How can a nanobody grip a surface that mixes exposed strand backbone, acidic side chains and aromatic rings? Each calls for different chemistry, and burying a polar group without a partner costs energy. The surface here belongs to a DUF982 domain-containing protein from Rhizobiaceae. Every structure and effect described comes from a computer prediction, with nothing measured.

Target sequence: MHIPDVPWSIAVSVRLQNGSEHIFHGPYDALDFLENEWPLRHGQKYHRAIRSCRAALNKMTPLAIAREDFIAACLEAGMPAKAMPPVFYTGTAGARSTR

Starting nanobody: QVQLQESGGGLVQPGGSLRLSCAASGDISSIRSMGWYRQSPGKQRELVATINRRGITAHVYSVKGRFTISRENAKNAWYLQMNSLKPEDTGVYYCHAQRRGYPSSWGQGTQVTVSS

In silico complex, binder last:
């Protein structure tokens, strides 16, 4: 797989319907959740979030737009979202992964 | 279900090193990402580091340059290498699995004590 895993500057914590809080670090994480785990696959903001996360991964839309659309979709589905504390990203495969 | 078991904690002097391990069993394919959290006495559990399925790692700034999360897929194990340990790193360290389609899973914790 060659899809880049490009993180947001500030990750998002979402309280899922199952009671767990999950951290989403970028549009790759968000899109995987939207496509594979979303509780109801309808709603205008749900479809918008899918489009903007895909577009962001293809460098066609700013990462920040995808983040806003993902948060809006979560709120539409009754899953509150909040900003995480700041982190820095490291890794051998992803050295300087956030530019 | 996913079961997580931490190990590698102990008593160490300031400046020392420890390597924590988290062994996972059960429905491993459900794990979306792994994280290490720590809890000091009288405080809330706090995030230390995460690693996703693609190997991208994130660390809080208080451990920058000192701690490194990693994964060994062949052993279904995750690690936290802790170098240059300080007394403020003292606490119980937990591994935490974010799971796809299921509630998250926590380990039982391993004690790390940094003291003279």

Residues are numbered sequentially along each chain, without an antibody numbering scheme. All changes are in the binder, and each variant is built from and compared with the reference, the best design so far.

Problem: What does p.Asn52Arg/p.Ala58Leu do in CDR2?

Solution: It is predicted to be harmful, and the starting design remains the reference. Arg52 replaces a hydrogen bond to target Asp5 with salt bridges to Asp5 and Asp29. Leu58 adds target His25 to alanine's contacts with Val87 and Tyr89. However, the binder's Tyr61 loses its packing on target Val87 and Phe88, though it gains a backbone hydrogen bond to Pro86. The extra bulk may displace this part of the interface.

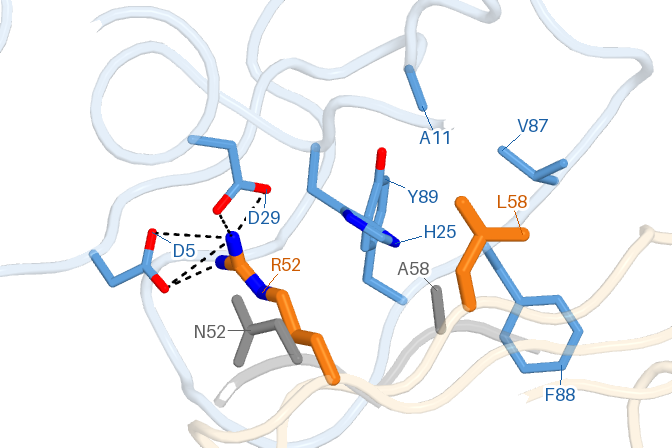
The p.Asn52Arg/p.Ala58Leu changes near target Asp5, Asp29, Val87 and Tyr89, with old side chains gray, new ones orange and target residues blue. Only one of the repeated predictions is pictured each time, with dashes for its possible hydrogen bonds; only those that persist from model to model count as bonds in the text.

Problem: How does p.Tyr102Phe/p.Pro103Tyr fare in CDR3?

Solution: The modelled interaction gets weaker, so the reference stays. Tyr102 only grazes the target, whereas Phe102 lies against target Leu16, Phe33 and Glu37. Tyr103 trades proline's contact with target Asn18 for a backbone hydrogen bond to His22, and the binder's Ser104 loses its bond to target Ser20. Proline's rigid ring may help hold this loop in shape.

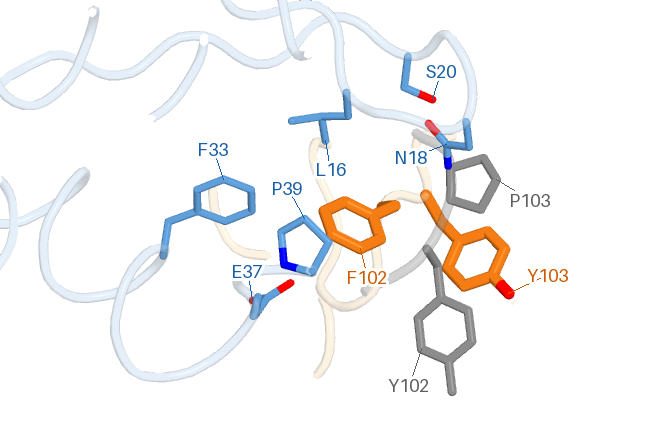
The p.Tyr102Phe/p.Pro103Tyr changes near target Leu16, Asn18, Phe33 and Glu37.

Problem: What follows from p.Arg53His/p.Ser104Asn, in CDR2 and CDR3?

Solution: The pair is predicted to be neutral and is not kept. Position 53 has little contact with either side chain. Asn104 retains serine's backbone hydrogen bond to target Ser20 and adds bonds to His22 and the Glu21 backbone. These may merely replace bonds to water.

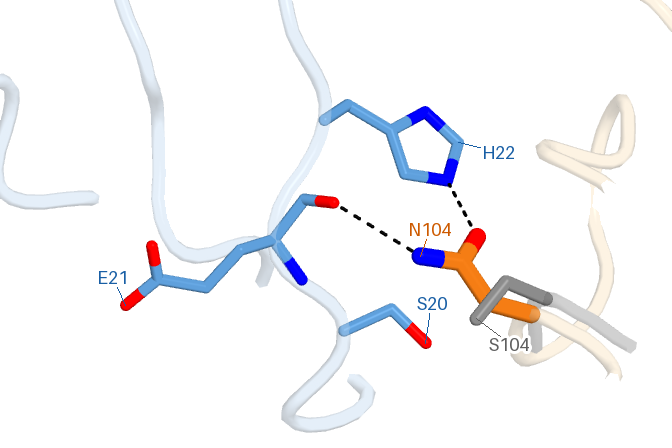
The p.Ser104Asn change beside target Ser20, Glu21 and His22.

Problem: And p.Arg100Glu/p.Pro103His in CDR3?

Solution: The predicted effect is negative, leaving the reference unchanged. Arg100 forms a salt bridge with target Asp32 and rests against Asn36 and Glu37, while Glu100 finds no lasting partner, plausibly because like charges repel. His103 only brushes target Asn18, and the loop loses backbone hydrogen bonds to target Glu37 and Ser20. Either change could be responsible.

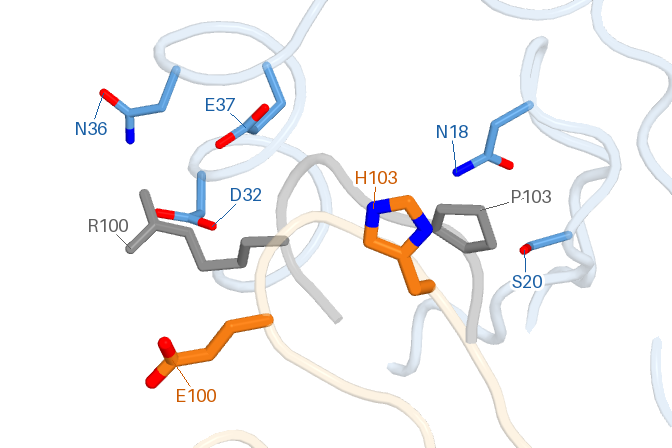
The p.Arg100Glu/p.Pro103His changes near target Asn18, Asp32, Asn36 and Glu37.

Problem: What happens with p.Ile56Leu/p.Arg100Val, in CDR2 and CDR3?

Solution: This variant is predicted to be harmless, but it does not replace the reference. Ile56 contacts only target Asp5, and leucine also reaches Pro7, Tyr89 and Thr92. Val100 touches target Glu37 but gives up the salt bridge to Asp32. A gain may offset a loss, or that bridge may matter little.

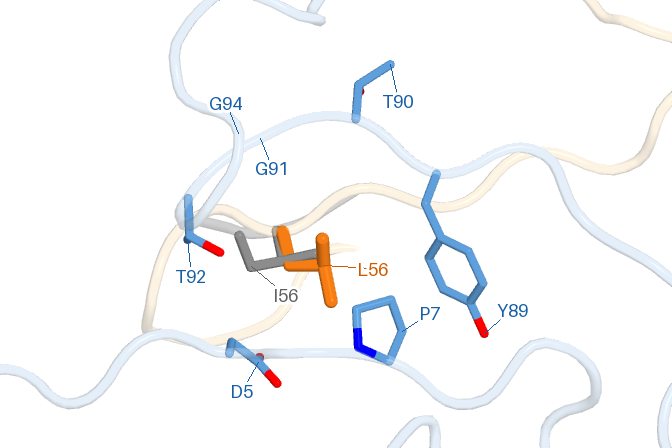
The p.Ile56Leu change near target Asp5, Pro7, Tyr89 and Thr92.

Problem: How does CDR2 respond to p.Arg54Gln/p.Ile56Val?

Solution: By the model, this variant is less likely to bind, and it is dropped. Arg54 pairs with target Asp5, hydrogen-bonds to the Ile3 backbone and lies against Tyr28. Uncharged glutamine keeps only a faint contact with Tyr28, and the shorter Val56 scarcely reaches Asp5. Both changes appear to loosen the hold on that aspartate.

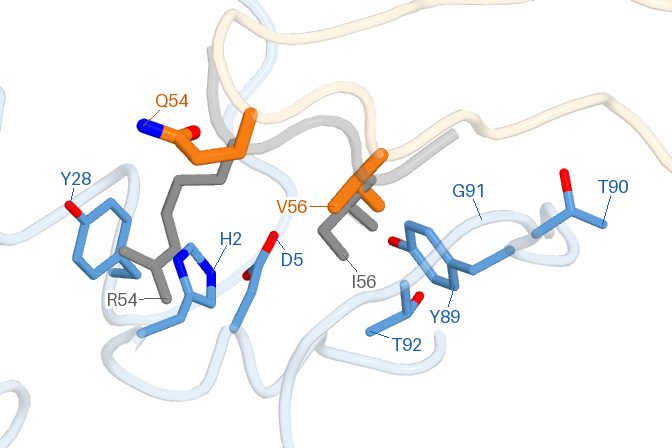
The p.Arg54Gln/p.Ile56Val changes near target Asp5, Tyr28 and Tyr89.

Problem: What is the effect of p.Ala58Asn/p.Arg99Tyr, in CDR2 and CDR3?

Solution: It is predicted to be strongly deleterious, so the reference stands. The model cannot place this variant reliably, which leaves its contacts unknown. In the reference, Ala58 sits against target Val87 and Tyr89, a nonpolar setting that may suit an amide poorly. Arg99 only skims target His22 and Glu37, but its replacement could also contribute.

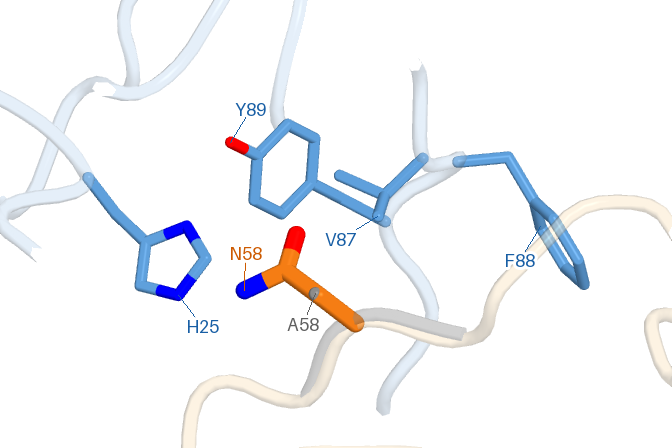
The p.Ala58Asn change, laid onto the earlier design's pose, near target His25, Val87 and Tyr89.

Problem: What does p.Arg53Leu/p.Ile56Arg do in CDR2?

Solution: The modelled interaction gets stronger, and this variant becomes the reference. Where isoleucine touches only target Asp5, Arg56 forms salt bridges with Asp5 and Asp29 and lies along His25 and Tyr89. A long chain with a positive tip suits this mix of rings and acids. Leu53 has no lasting contact, so Arg56 is the likelier contributor, though the two are not tested separately.

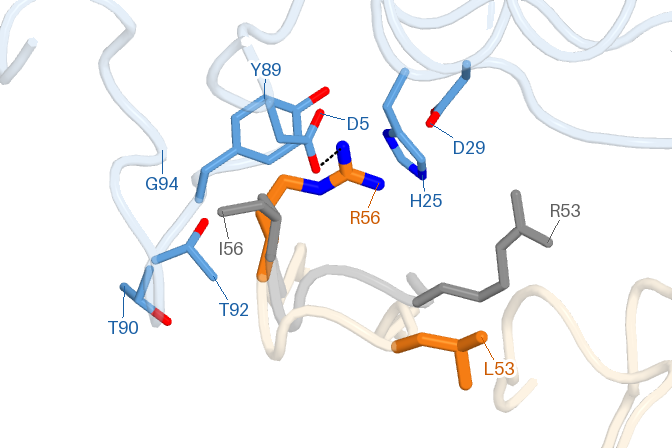
The p.Arg53Leu/p.Ile56Arg changes, with target Asp5, His25, Asp29 and Tyr89.

Problem: How does p.Thr57Val/p.Gln98Ala fare, in CDR2 and CDR3?

Solution: The pair is predicted to be harmful and is set aside. Val57 keeps the backbone pairing with target Thr90 but lacks threonine's hydroxyl for a second bond. Ala98 loses glutamine's hydrogen bond to the target Ile23 backbone and most of its contact with His22. The binder's Arg32 now engages that histidine, apparently without making up the loss.

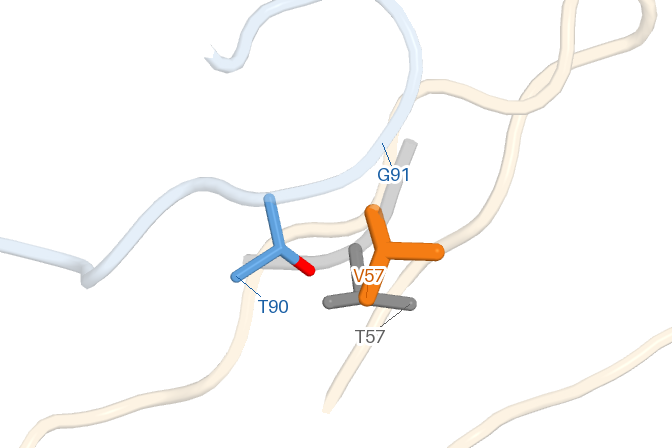
The p.Thr57Val change beside target Thr90 and Gly91.

Problem: What about p.Arg56Ser/p.Arg99Tyr, in CDR2 and CDR3?

Solution: The predicted effect is strongly negative, and the reference holds. Ser56 hydrogen-bonds to target Asp5 but loses arginine's salt bridges and its packing on His25 and Tyr89, although the binder's Arg54 picks up target Asp29. Tyr99 is as marginal in contact as arginine. Still, both variants carrying it fare badly, so the shorter side chain at 56 may not be the whole explanation.

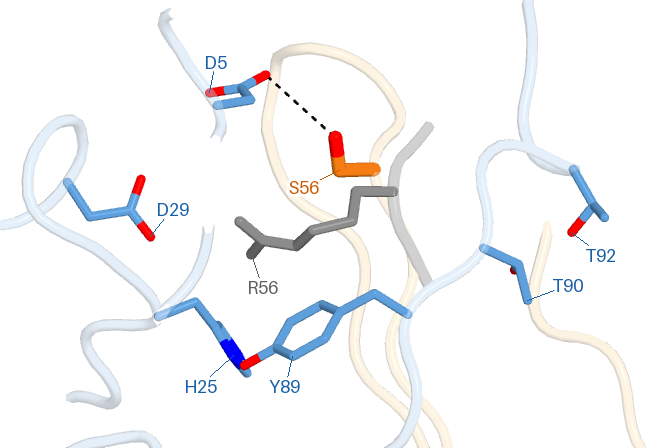
The p.Arg56Ser change near target Asp5, His25, Asp29 and Tyr89.

Problem: What comes of p.Ala58Glu/p.Ser104Arg, in CDR2 and CDR3?

Solution: The variant is far less likely to bind, by the model, and is discarded. No dependable arrangement of the complex emerges. Glutamate would bring bulk and charge against target Val87 and Tyr89, while arginine would replace a serine that hydrogen-bonds to target Ser20. Either could be disruptive.

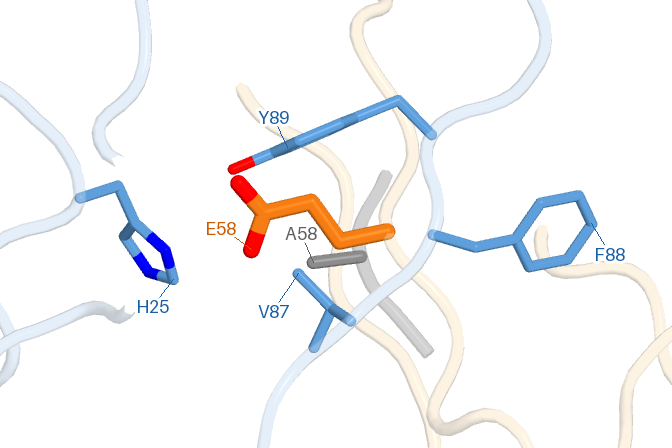
The p.Ala58Glu change with target His25, Val87, Phe88 and Tyr89.

Problem: How does p.Thr50Leu/p.Asn52Gly affect CDR2?

Solution: The modelled interaction gets much weaker, so neither change is kept. Leu50 packs against target Ile23 and His25 but cannot supply threonine's hydrogen bond to His25. Gly52 loses asparagine's bond to target Asp5, and the binder's Leu47 loses contact with target Ile23. Nonpolar contact seems a poor substitute for these polar pairings.

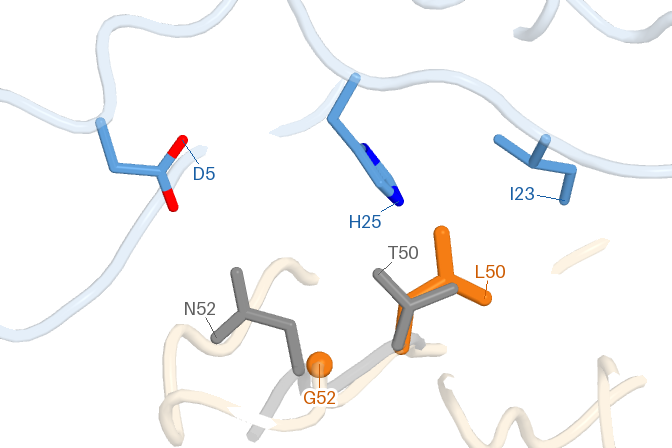
The p.Thr50Leu/p.Asn52Gly changes near target Asp5, Ile23 and His25.

Problem: What does p.Ala58Leu/p.Ser104Thr do, in CDR2 and CDR3?

Solution: It is predicted to be very harmful, and the reference is retained. Thr104 preserves serine's bonds to target Ser20. Leu58 gains target His25 but loses Tyr89, while the binder's Arg56 and Tyr61 lose their holds on target Asp29 and Phe88, respectively. Crowding at 58 would fit the other replacements there, although threonine may share the blame.

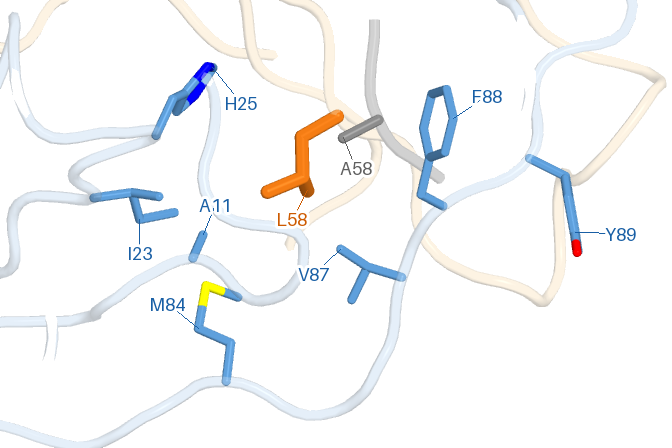
The p.Ala58Leu change near target His25, Val87, Phe88 and Tyr89.

Problem: And p.Thr57Arg/p.Gly101Tyr, in CDR2 and CDR3?

Solution: The pair is predicted to be beneficial and gives a new reference. Arg57 keeps the backbone pairing with target Thr90, and the loss of threonine's side-chain bond is evidently tolerable here. Tyr101 retains glycine's backbone hydrogen bond to target Glu37 and adds packing against it. That added surface may explain the gain, though arginine could also help by complementing the acidic site.

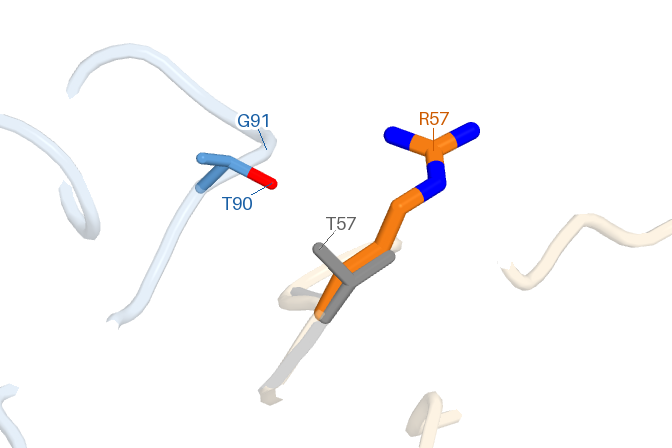
The p.Thr57Arg change beside target Thr90 and Gly91.

Problem: What follows from p.Leu53Asp/p.Gln98Glu, in CDR2 and CDR3?

Solution: The predicted effect is positive, and both changes enter the reference. Asp53, like leucine, stays clear of the target. Glu98 reproduces glutamine's contacts with target His22 and the Ile23 backbone. Elsewhere, the binder's Arg32 gains a salt bridge to target Asp29, and its Arg100 loses contact with target Glu37. Any benefit may be indirect, since the changed residues' own contacts do not explain it.

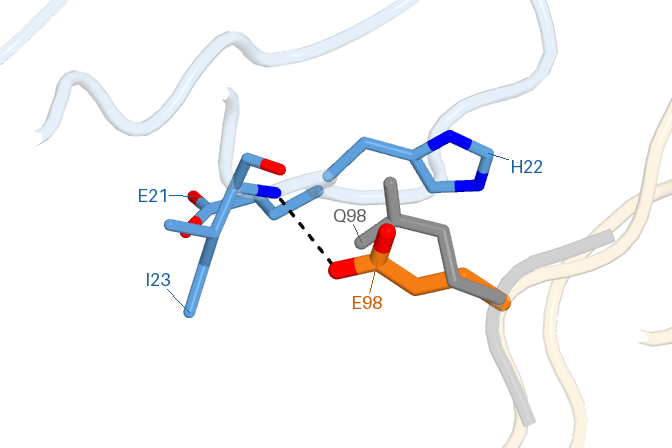
The p.Gln98Glu change beside target Glu21, His22 and Ile23.

Problem: How does p.Arg57Tyr/p.Ser104Thr fare, in CDR2 and CDR3?

Solution: It is predicted to be highly deleterious and is not adopted. Tyr57 adds packing to the backbone pairing with target Thr90. Thr104 trades serine's side-chain hydrogen bond to target Ser20 for packing on Ser20 and His22. Meanwhile, the binder's Thr50, Asn52 and Pro103 lose their links to target His25, Asp5 and Asn18, respectively. Both variants with Thr104 lose the Asn18 contact, hinting that a branch so close to the backbone disturbs the loop.

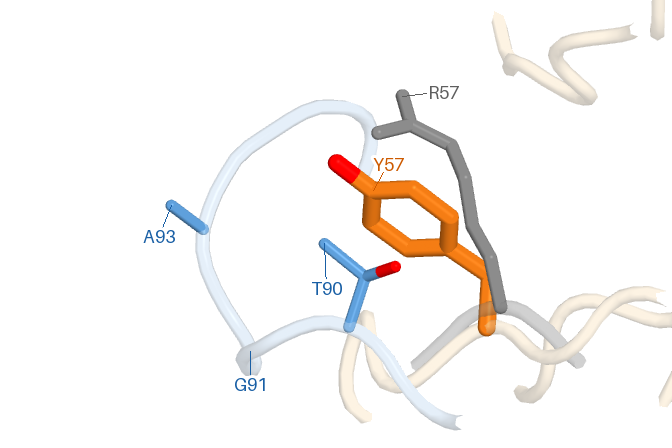
The p.Arg57Tyr change near target Thr90, Gly91 and Ala93.

Problem: What is the effect of p.Arg56Leu/p.Glu98Gln, in CDR2 and CDR3?

Solution: The modelled interaction is about unchanged, and the reference stays. Leu56 gives up the salt bridges and the contact with target His25, but packs against Asp5, Pro7 and Tyr89. Gln98 keeps glutamate's contacts, while the binder's Arg32 loses its bridge to target Asp29. Good packing at 56 may therefore stand in for charge pairing.

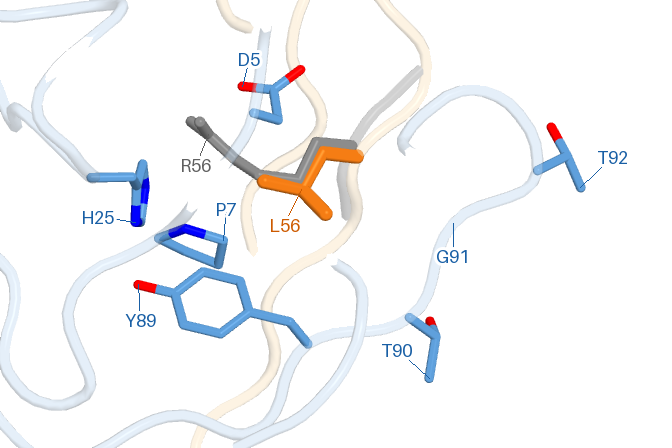
The p.Arg56Leu change near target Asp5, Pro7, His25 and Tyr89.

The best design overall carries p.Arg53Asp/p.Ile56Arg/p.Thr57Arg/p.Gln98Glu/p.Gly101Tyr relative to the start. By the model, it is far more likely to bind than the starting nanobody, and its interface is predicted with confidence.

Final sequence: QVQLQESGGGLVQPGGSLRLSCAASGDISSIRSMGWYRQSPGKQRELVATINDRGRRAHVYSVKGRFTISRENAKNAWYLQMNSLKPEDTGVYYCHAERRYYPSSWGQGTQVTVSS

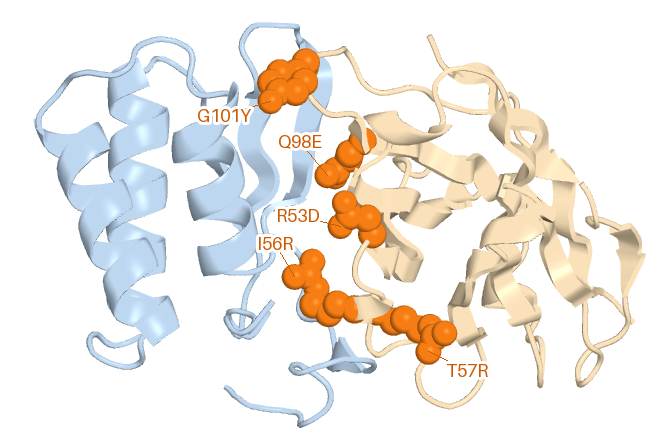
The whole final complex, with the target pale blue, the binder pale orange and side chains that differ from the start as orange spheres.

The predictions favor a binder whose backbone at 57 and 59 pairs with target Thr90 and Phe88, with a small alanine between them at 58 and the framework's Leu47, Tyr61 and Lys64 covering nearby nonpolar surface. Around target Asp5, His25 and Asp29, they favor polar Thr50 and Asn52, positive Arg54, and a side chain at 56 that reaches target Tyr89, either arginine or leucine. Position 53 accepts varied chemistry.

In CDR3, they favor glutamate or glutamine at 98 for the target's Ile23 backbone, arginine at 100 facing target Asp32 (valine seems tolerable), tyrosine at 101 against target Glu37, proline at 103, and serine or asparagine at 104 beside target Ser20.

The modelled results argue against bulk at 58, short side chains at 56, loss of the hydrogen-bonding groups at 50, 52 and 98, tyrosine at 99, negative charge at 100, and threonine or arginine at 104. Because the changes come in pairs, each preference for a single position remains an inference.